# Minibinder design against a Sphingomonadaceae DUF4276 family protein

The surface covered by the binder was rich in arginine. These positive side chains came from the target's strands, helices and loops, with an aromatic patch on one side and a loop carrying threonine, leucine and proline on the other. The starting design, a 65-residue minibinder, met this surface with helix 1, helix 3 and the acidic loop leading into helix 3.

Target sequence: MSKVLLFGEGPNDVGRRTWSKRHDDFVTSDGWLQPMVRRLRGSEGSEDGARLRELTILPRRGVRPLQGLALKAQIAKLRAESEGYAAVVVATDADSIDPAVHASKLAEIQAGFDAISNRVVSVACVPMATSEAWLLADHEAWAALGAADFSEMPRRPEECWGRPHDPVSHHPKMMFGRVCDANDIGDHSDTRAALAEVSSFDEMERKLPVSFPPFRDAAGAI

Starting binder: QDMDADEFASLLYYLYYQFKKAKSKKEKKKYFKIFKKAFKRFEKDHGDDDDIEEFEYYYKYMKNN

Structure prediction before any mutation:
Amino acid sequence: MSKVLLFGEGPNDVGRRTWSKRHDDFVTSDGWLQPMVRRLRGSEGSEDGARLRELTILPRRGVRPLQGLALKAQIAKLRAESEGYAAVVVATDADSIDPAVHASKLAEIQAGFDAISNRVVSVACVPMATSEAWLLADHEAWAALGAADFSEMPRRPEECWGRPHDPVSHHPKMMFGRVCDANDIGDHSDTRAALAEVSSFDEMERKLPVSFPPFRDAAGAI
Amino acid sequence: QDMDADEFASLLYYLYYQFKKAKSKKEKKKYFKIFKKAFKRFEKDHGDDDDIEEFEYYYKYMKNN
């Protein structure tokens, strides 16, 4: 019935199309946003993924000149209207364990949405510090995927931060990868989508008290 | 010297969406020609970018339409 447009940073968030030599065709997959929004929304419909990179200022169409996230949110809301979407989600990582940074990014996206007067339901999503921290919240979701080794699972995922690309850091992407490796589970978008499909939102709220509740509450209006 | 990967990717997305919205074969051909050249350079300079496969899909779509 109603369709939702989901903007994420990468294929882990909103999926990808990949060439399949076996099928001689492209195969489409979801990221974590599609199943999570599907489960949280108040209405039935479909979820289409897109990349934040698509929200360039080329071209300009009389939108007020805001920089960064606010401008991207304006463009996303206008594009959702123009393409017949009932709602739009703009998702970006906080890239910080400071709640003030999370709040500032959330406010910037909201300011962009507020600058556009149309009927598109508009939802900001800012995982702290990254989306992987959200997917590390529910131990039982990992167990459902066959995980038996939880030694790398953090107690407080929103407090995890470190050097990106350092395999021993506490950066959530690196911790996610280590939990995957310890359990012989693939570190890819399909795993993220599967975790989003089965994770308990009550457990996520308990483990992610800063960044998850605002998104859970807003997504209910979709 | 080289475009930032984000700037380059944004250009490729723009060209793809202009191709899809174009109503004439002449305009579609114009956007495909520019996309083809830009994508070959993107592959050269940013061949490990997360969006490479998405742009391969766009290239094949535009070539066949």
């Amino acid at each position: 019935m109603s369709k939702v447009l989901l903007f994420g940073e990468g294929p882990n968030d909103v999926g990808r199309r990949t060439w399949s030599k076996r099928h001689d065709d492209f195969v489409t997959s979801d990221g974590w946003l599609q199943p999570m929004v599907r489960r949280l929304r108040g209405s039935e419909g479909s979820e289409d993924g897109a990349r934040l990179r698509e929200l360039t200022i080329l071209p300009r169409r009389g939108v007020r000149p805001l920089q960064g996230l606010a401008l991207k949110a304006q463009i996303a809301k206008l594009r959702a209207e123009s393409e017949g979407y009932a709602a739009v989600v703009v998702a970006t990582d906080a890239d910080s364990i400071d709640p003030a940074v999370h709040a500032s990014k959330l406010a910037e996206i909201q300011a962009g949405f507020d600058a556009i007067s149309n009927r598109v339901v508009s939802v900001a999503c800012v995982p702290m510090a990254t989306s992987e921290a959200w997917l590390l919240a529910d131990h039982e979701a990992w167990a459902a995927l066959g995980a038996a080794d939880f030694s790398e699972m953090p107690r407080r995922p929103e407090e995890c931060w470190g050097r990106p690309h350092d395999p021993v850091s506490h950066h959530p992407k690196m911790m996610f990868g280590r939990v995957c490796d310890a359990n012989d589970i693939g570190d890819h978008s399909d795993t993220r989508a599967a975790l989003a499909e089965v994770s308990s939102f009550d457990e996520m709220e308990r483990k992610l008290p800063v960044s998850f509740p605002p998104f859970r509450d807003a997504a209910g209006a979709i | 010297q080289d475009m930032d990967a984000d700037e380059f990717a944004s250009l490729l997305y723009y060209l793809y969406y202009q191709f899809k919205k174009a109503k004439s074969k002449k305009e579609k051909k114009k956007y495909f020609k520019i996309f083809k050249k830009a994508f070959k350079r993107f592959e050269k300079d940013h061949g490990d970018d997360d969006d490479i496969e998405e742009f391969e899909y766009y290239y094949k779509y535009m070539k066949n339409n």

All structures were computer models, and all effects on binding were predicted from them rather than measured. Each design was made from the incumbent, the best design up to that point, and compared with it. Swaps always refer to binder positions.

## Helix 3 along the target's strands

Design 1 combined Y14W, D49Q and K60W. Binder Y14 had rested on target L58, D49 had formed a salt bridge with target R53, and K60 had lain against target F26. In the prediction, the swaps seemed to diminish affinity, and they were dropped. The model could not place the binder reliably, leaving no contacts to interpret. The lost negative charge or either bulky tryptophan could have been responsible.

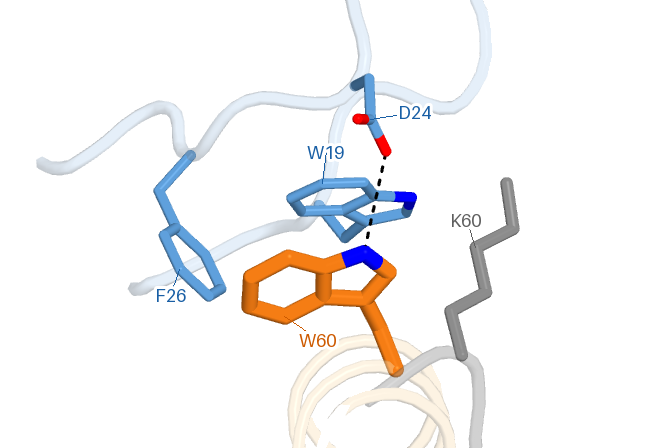
Binder swap K60W near target W19, D24 and F26, with the old side chain in gray, the new one in orange and target residues in blue. These views use one predicted model apiece and draw its polar contacts as dashes; the description keeps to bonds found in a majority of the models.

Design 2 made A9Q, Y17R and Y57I. Binder A9 had sat against target R53, Y17 had grazed target R79, and Y57 had leaned on target R17 and F26. The computed outcome was a less stable complex, so the starting design stayed. Again no dependable pose emerged. An added arginine may have been unwelcome on so positive a surface, though the other swaps could not be excluded.

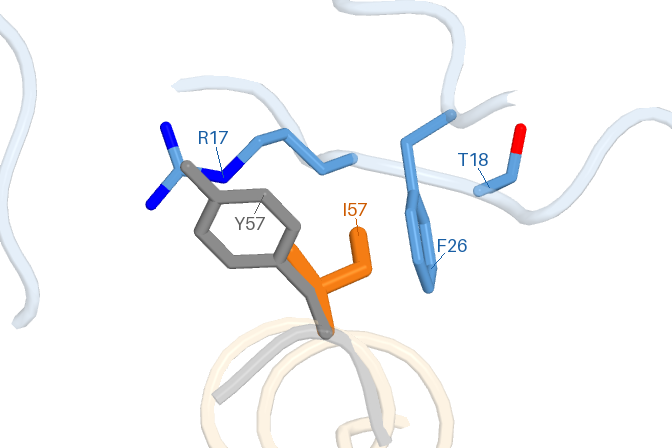
Y57I with target R17, T18 and F26, the variant laid onto the earlier design's pose.

Design 3 put serine at two positions, D51S and Y57S. Binder D51 had formed salt bridges with target R51 and R53, and Y57 had covered target R17 and F26. The pair was expected to improve binding greatly, and this became the incumbent.

The binder shifted on the target. Its S57 lay against target T18 and W19 and hydrogen-bonded to the W19 backbone. Binder S51 held both arginines through hydrogen bonds, while binder D50 gained a salt bridge to target R51. Removing the tyrosine ring plausibly let helix 3 approach the strand's backbone, although neither swap was tested alone.

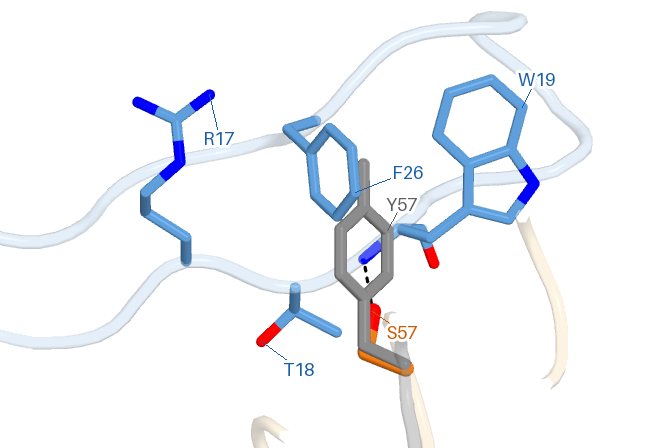
Y57S with target R17, T18, W19 and F26, the old binder laid onto the new pose.

Design 4 carried S51D, E54D and N64E. Binder S51 had hydrogen-bonded to target R51 and R53, binder E54 had only brushed target R17 and R51, and N64 had had no lasting contact. Applied to this binder, the swaps were predicted to be beneficial, and all were carried forward.

The restored D51 again formed salt bridges with target R51 and R53, and the shorter D54 paired with target R16 and R51. Binder E64 hydrogen-bonded to target W19 and lay against it and K21. Better charge pairing with the arginines was a likely reason, even though binder D50 gave up its salt bridge. With position 51 reverted, S57 was the only swap remaining from design 3.

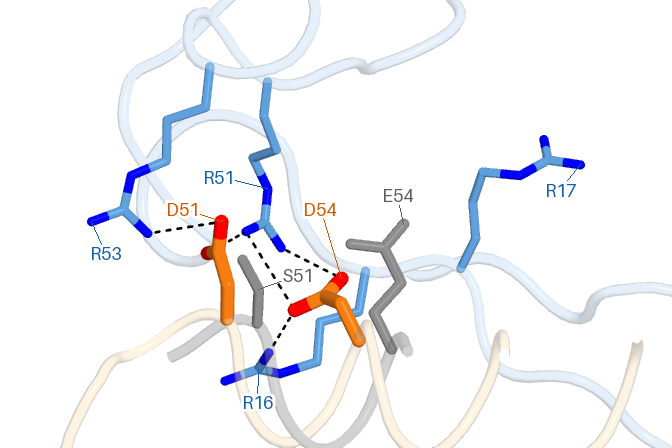
S51D and E54D among target R16, R17, R51 and R53.

## The aromatic patch and its surroundings

Design 5 tried Y17D and E64A. Binder Y17 had hydrogen-bonded to and rested on target E54, while binder E64 had engaged target W19 and K21. The thing to know about these swaps was that they left the predicted interaction about where it was, so design 4 remained the incumbent. Neither new residue kept a consistent contact. Both sets of contacts therefore looked dispensable, hinting that design 4 owed more to its aspartates than to E64.

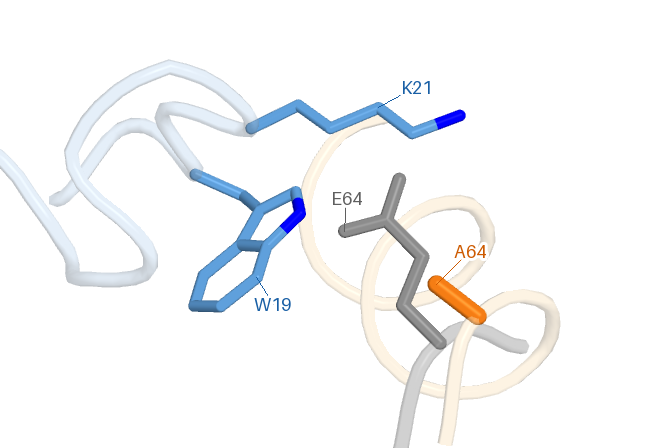
E64A beside target W19 and K21.

Design 6 made Y16F and Y61M. Binder Y16 had just reached target F26, and Y61 had lain across target W19 and F26. Introducing the pair kept the modelled affinity roughly the same, and it was not adopted. Binder F16 settled against target F26, and M61 covered the same rings as the tyrosine had. A flexible nonpolar side chain apparently served this patch about as well as an aromatic one.

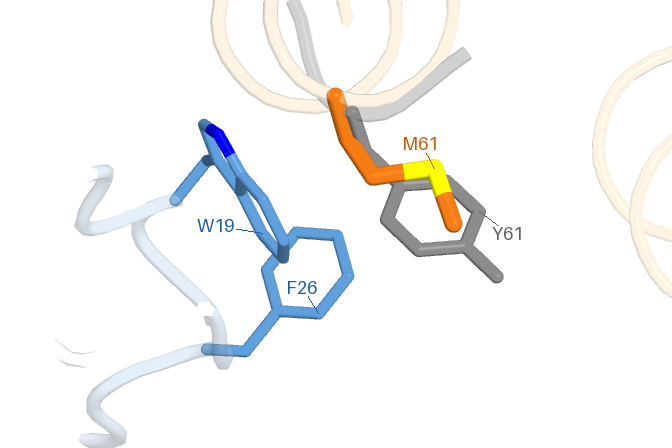
Y61M against target W19 and F26.

## The acidic stretch and the face of helix 1

Design 7 paired D50Y with D54E. Binder D50 had rested on target P11, with its backbone hydrogen-bonded to target R16, and D54 had bridged target R16 and R51. The swaps seemed to diminish predicted affinity sharply and were discarded. No trustworthy placement was found. The tyrosine added bulk and removed a charge, while the glutamate kept its charge but carried it one carbon farther out. Either could have upset the fit among the arginines.

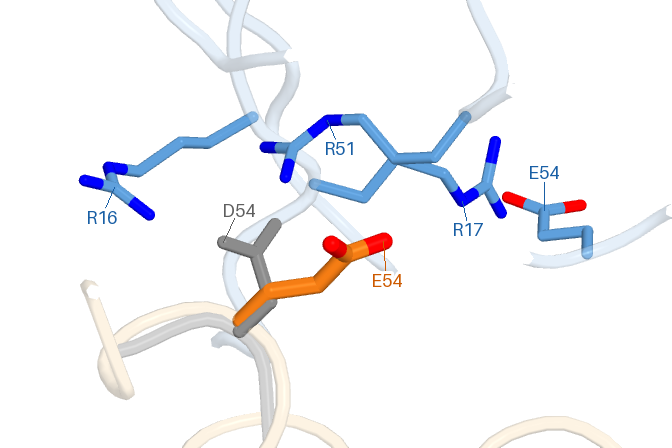
D54E with target R16, R17, R51 and E54, the variant laid onto the earlier design's pose.

Design 8 replaced two tyrosines through Y14I and Y58L. In the incumbent, binder Y14 had made no sustained contact, and Y58 had pressed on target F26. The modelled outcome was a more stable complex, and this design took over.

Binder I14 nestled against target T56, L58 and P65, and binder S10 also reached P65, although binder L11 left target L58. The new leucine at binder position 58 kept the contact with target F26. The new packing pointed to I14 as the likelier contributor, since a compact, branched side chain could suit this largely nonpolar loop better than a broad ring.

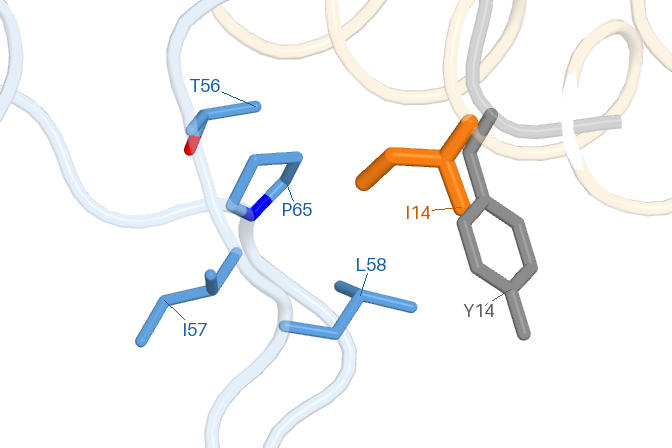
Y14I beside target T56, I57, L58 and P65.

Design 9 changed helix 1 with F8L, A9G and Y17F. Binder F8 had had no regular contact with the target, A9 had touched target R53, and Y17 had met target E54 with both packing and a hydrogen bond. Together they were expected to improve binding, and the design became the incumbent.

Binder L8 still made no lasting contact, G9 only skimmed target R53, and F17 stayed on target E54 without the hydrogen bond. Binder E7 gained contact with target R64. These small changes did not clearly explain the gain, particularly as glycine usually makes a helix less stable.

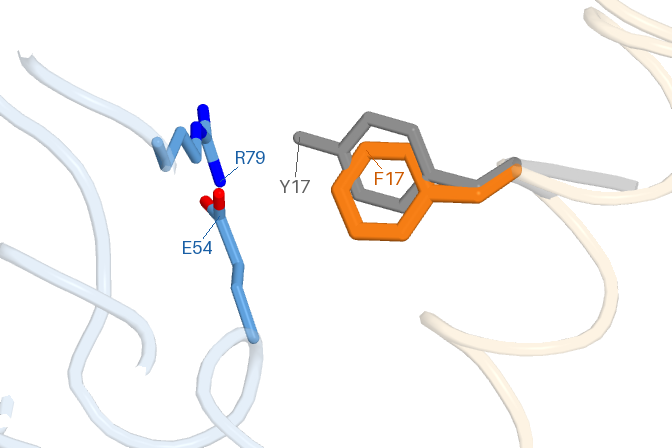
Y17F near target E54 and R79.

## Around target R51 and R53

Design 10 combined D6K, D51N and Y61E. Binder D6 had formed a salt bridge with target R53, D51 had done so with target R51 and R53, and Y61 had covered target W19 and F26. On this incumbent the swaps were predicted to be highly detrimental, and none was kept.

Binder K6 made only glancing contact with target E9, R53 and Q67. Binder N51 hydrogen-bonded to target R51 and the backbone of target E9, and E61 still lay on the aromatic patch. Losing salt bridges to target R53 while placing a positive charge beside it was a plausible cause. A carboxylate against the rings may have added to the cost.

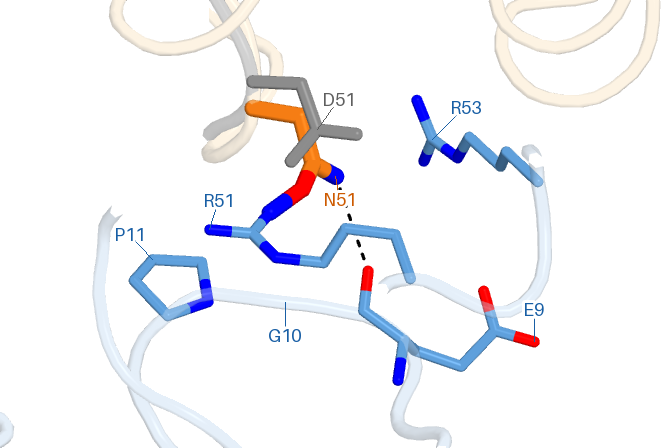
D51N with target E9, G10, P11, R51 and R53.

Design 11 made D51T and D54N, at the binder aspartates that between them had paired with target R16, R51 and R53. The main finding was a much weaker predicted interaction, and the incumbent stood. The binder's position became too uncertain to read contacts from. Serine had been tolerated at position 51 while position 54 was acidic, so neutralizing both together may have been the problem, as may threonine's branched shape.

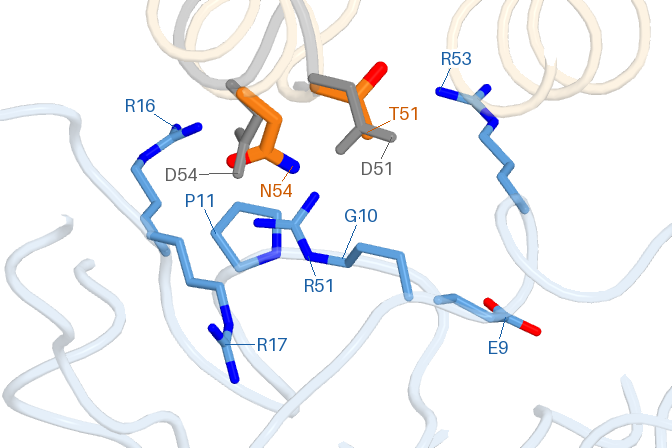
D51T and D54N with target E9, G10, P11, R16, R17, R51 and R53, the variant laid onto the earlier design's pose.

Design 12 introduced histidines through S10H, Y61H and E64H. Binder S10 had hydrogen-bonded to the backbone of target R53 and sat against target T56 and P65. Binder Y61 had lain on target W19 and F26, and E64 had reached target W19 and K21. The swaps lowered computed affinity substantially and were set aside.

Binder H10 bonded to the backbone of target E54 and T56 instead. Binder Y13 lost its contact with target R51, and I14 lost target T56. Binder H61 stayed on the rings, while H64 hardly reached target K21. The larger residue at position 10 may have pushed helix 1 out of its seat, though it was not tested alone.

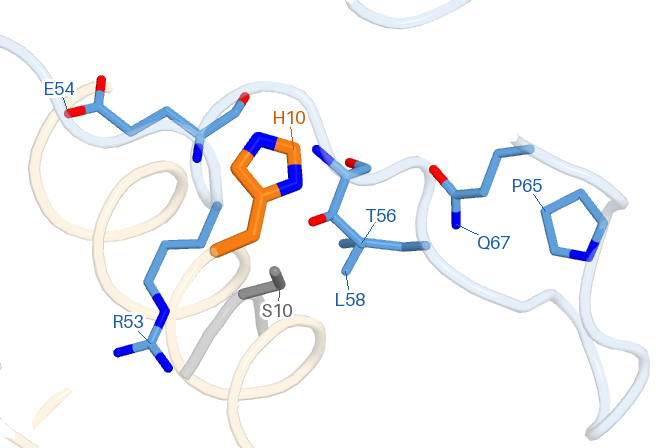
S10H with target R53, E54, T56, L58, P65 and Q67.

## The binder's loops and the length of helix 3

Design 13 removed two loop charges with D4S and D50N. Binder D4 had had no persistent contact, and D50 had rested on target P11 with a backbone hydrogen bond to target R16. Predicted affinity seemed essentially intact, and the incumbent was retained. Binder S4 grazed target R64, and N50 reproduced the aspartate's contacts. Those contacts did not depend on charge, which probably explained the tolerance.

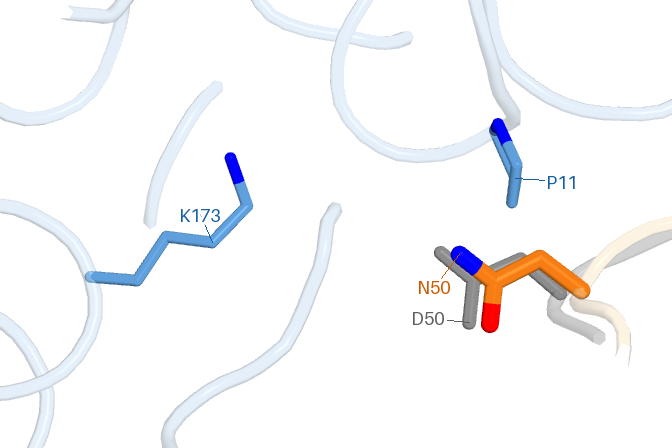
D50N near target P11 and K173.

Design 14 carried Q1S, Y13F and D54E. Binder Q1 had brushed target R64, Y13 had lain over target R51, R53 and E54, and D54 had bridged target R16 and R51. The predicted outcome was a far less stable complex, and the swaps were rejected.

Binder S1 lost contact, and F13 kept the tyrosine's partners. Binder E54 still paired with target R51 but engaged target R17 in place of R16. As D54E had also appeared in design 7, its extra length was the leading suspect, although the missing hydroxyl at position 13 could have mattered too.

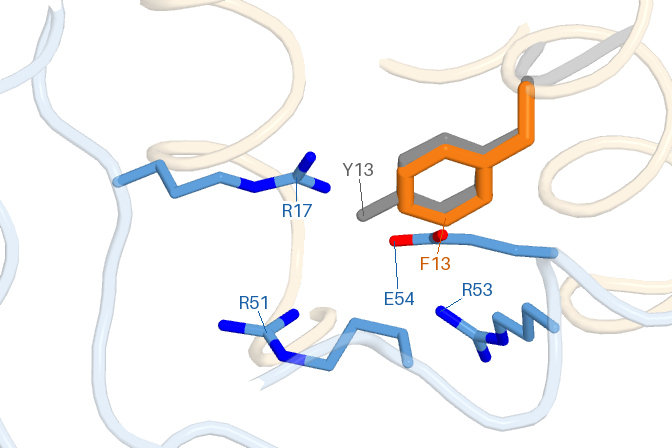
Y13F against target R17, R51, R53 and E54.

Design 15 made K60D and E64G. Binder K60 had only skirted target W19, while E64 had hydrogen-bonded to it and touched target K21. The pair was expected to leave binding about as it was, and it was not taken up. Binder D60 remained marginal, and G64 made no stable contact. As in design 5, the outer face of helix 3 near its end appeared to contribute little.

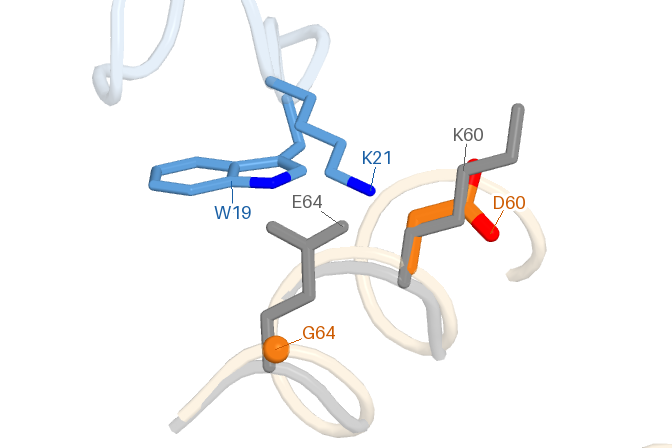
E64G and K60D near target W19 and K21.

Design 16 combined D4W and S57L. Binder D4 had made no steady contact, whereas S57 had hydrogen-bonded to the backbone of target R17 and W19. These swaps were predicted to be strongly detrimental to binding and were dropped. The model settled on no convincing pose. Leucine could not supply the serine's side-chain hydrogen bonds and probably crowded the strand, consistent with the poorer designs carrying tyrosine or isoleucine there. The tryptophan's share remained unknown.

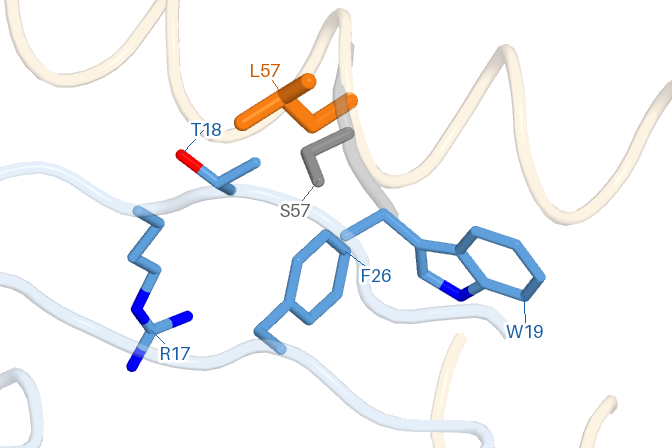
S57L with target R17, T18, W19 and F26.

## The interface as a whole

The best design overall was design 9, with a confidently modelled interface and far better predicted binding than the start. It carried F8L, A9G, Y14I, Y17F, E54D, Y57S, Y58L and N64E.

Final binder: QDMDADELGSLLYILYFQFKKAKSKKEKKKYFKIFKKAFKRFEKDHGDDDDIEDFESLYKYMKEN

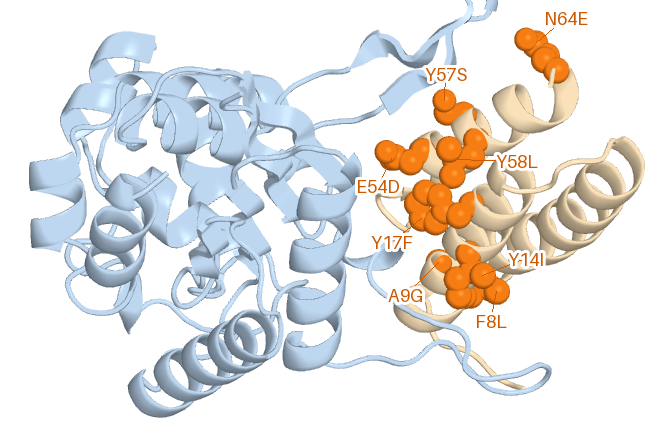
The final complex, with the target in pale blue, the binder in pale orange and side chains that differ from the start as orange spheres.

Although swaps were always tested in groups, the predictions favored acidic binder residues facing target R16, R51 and R53, especially aspartates at 6, 51 and 54, supported by D49 and E53. They favored small serines at binder positions 10 and 57, within hydrogen-bonding reach of the target's backbone. Packing came from binder I14 on the target's loop, Y13 across the arginines, and L58 with tyrosine or methionine at 61 on the aromatic patch. Binder positions 50, 60 and 64 did not appear to need their charges.

The models argued against bulk at binder positions 10 and 57, a positive charge beside target R53, neutralizing binder positions 51 and 54 together, and lengthening binder D54 to glutamate.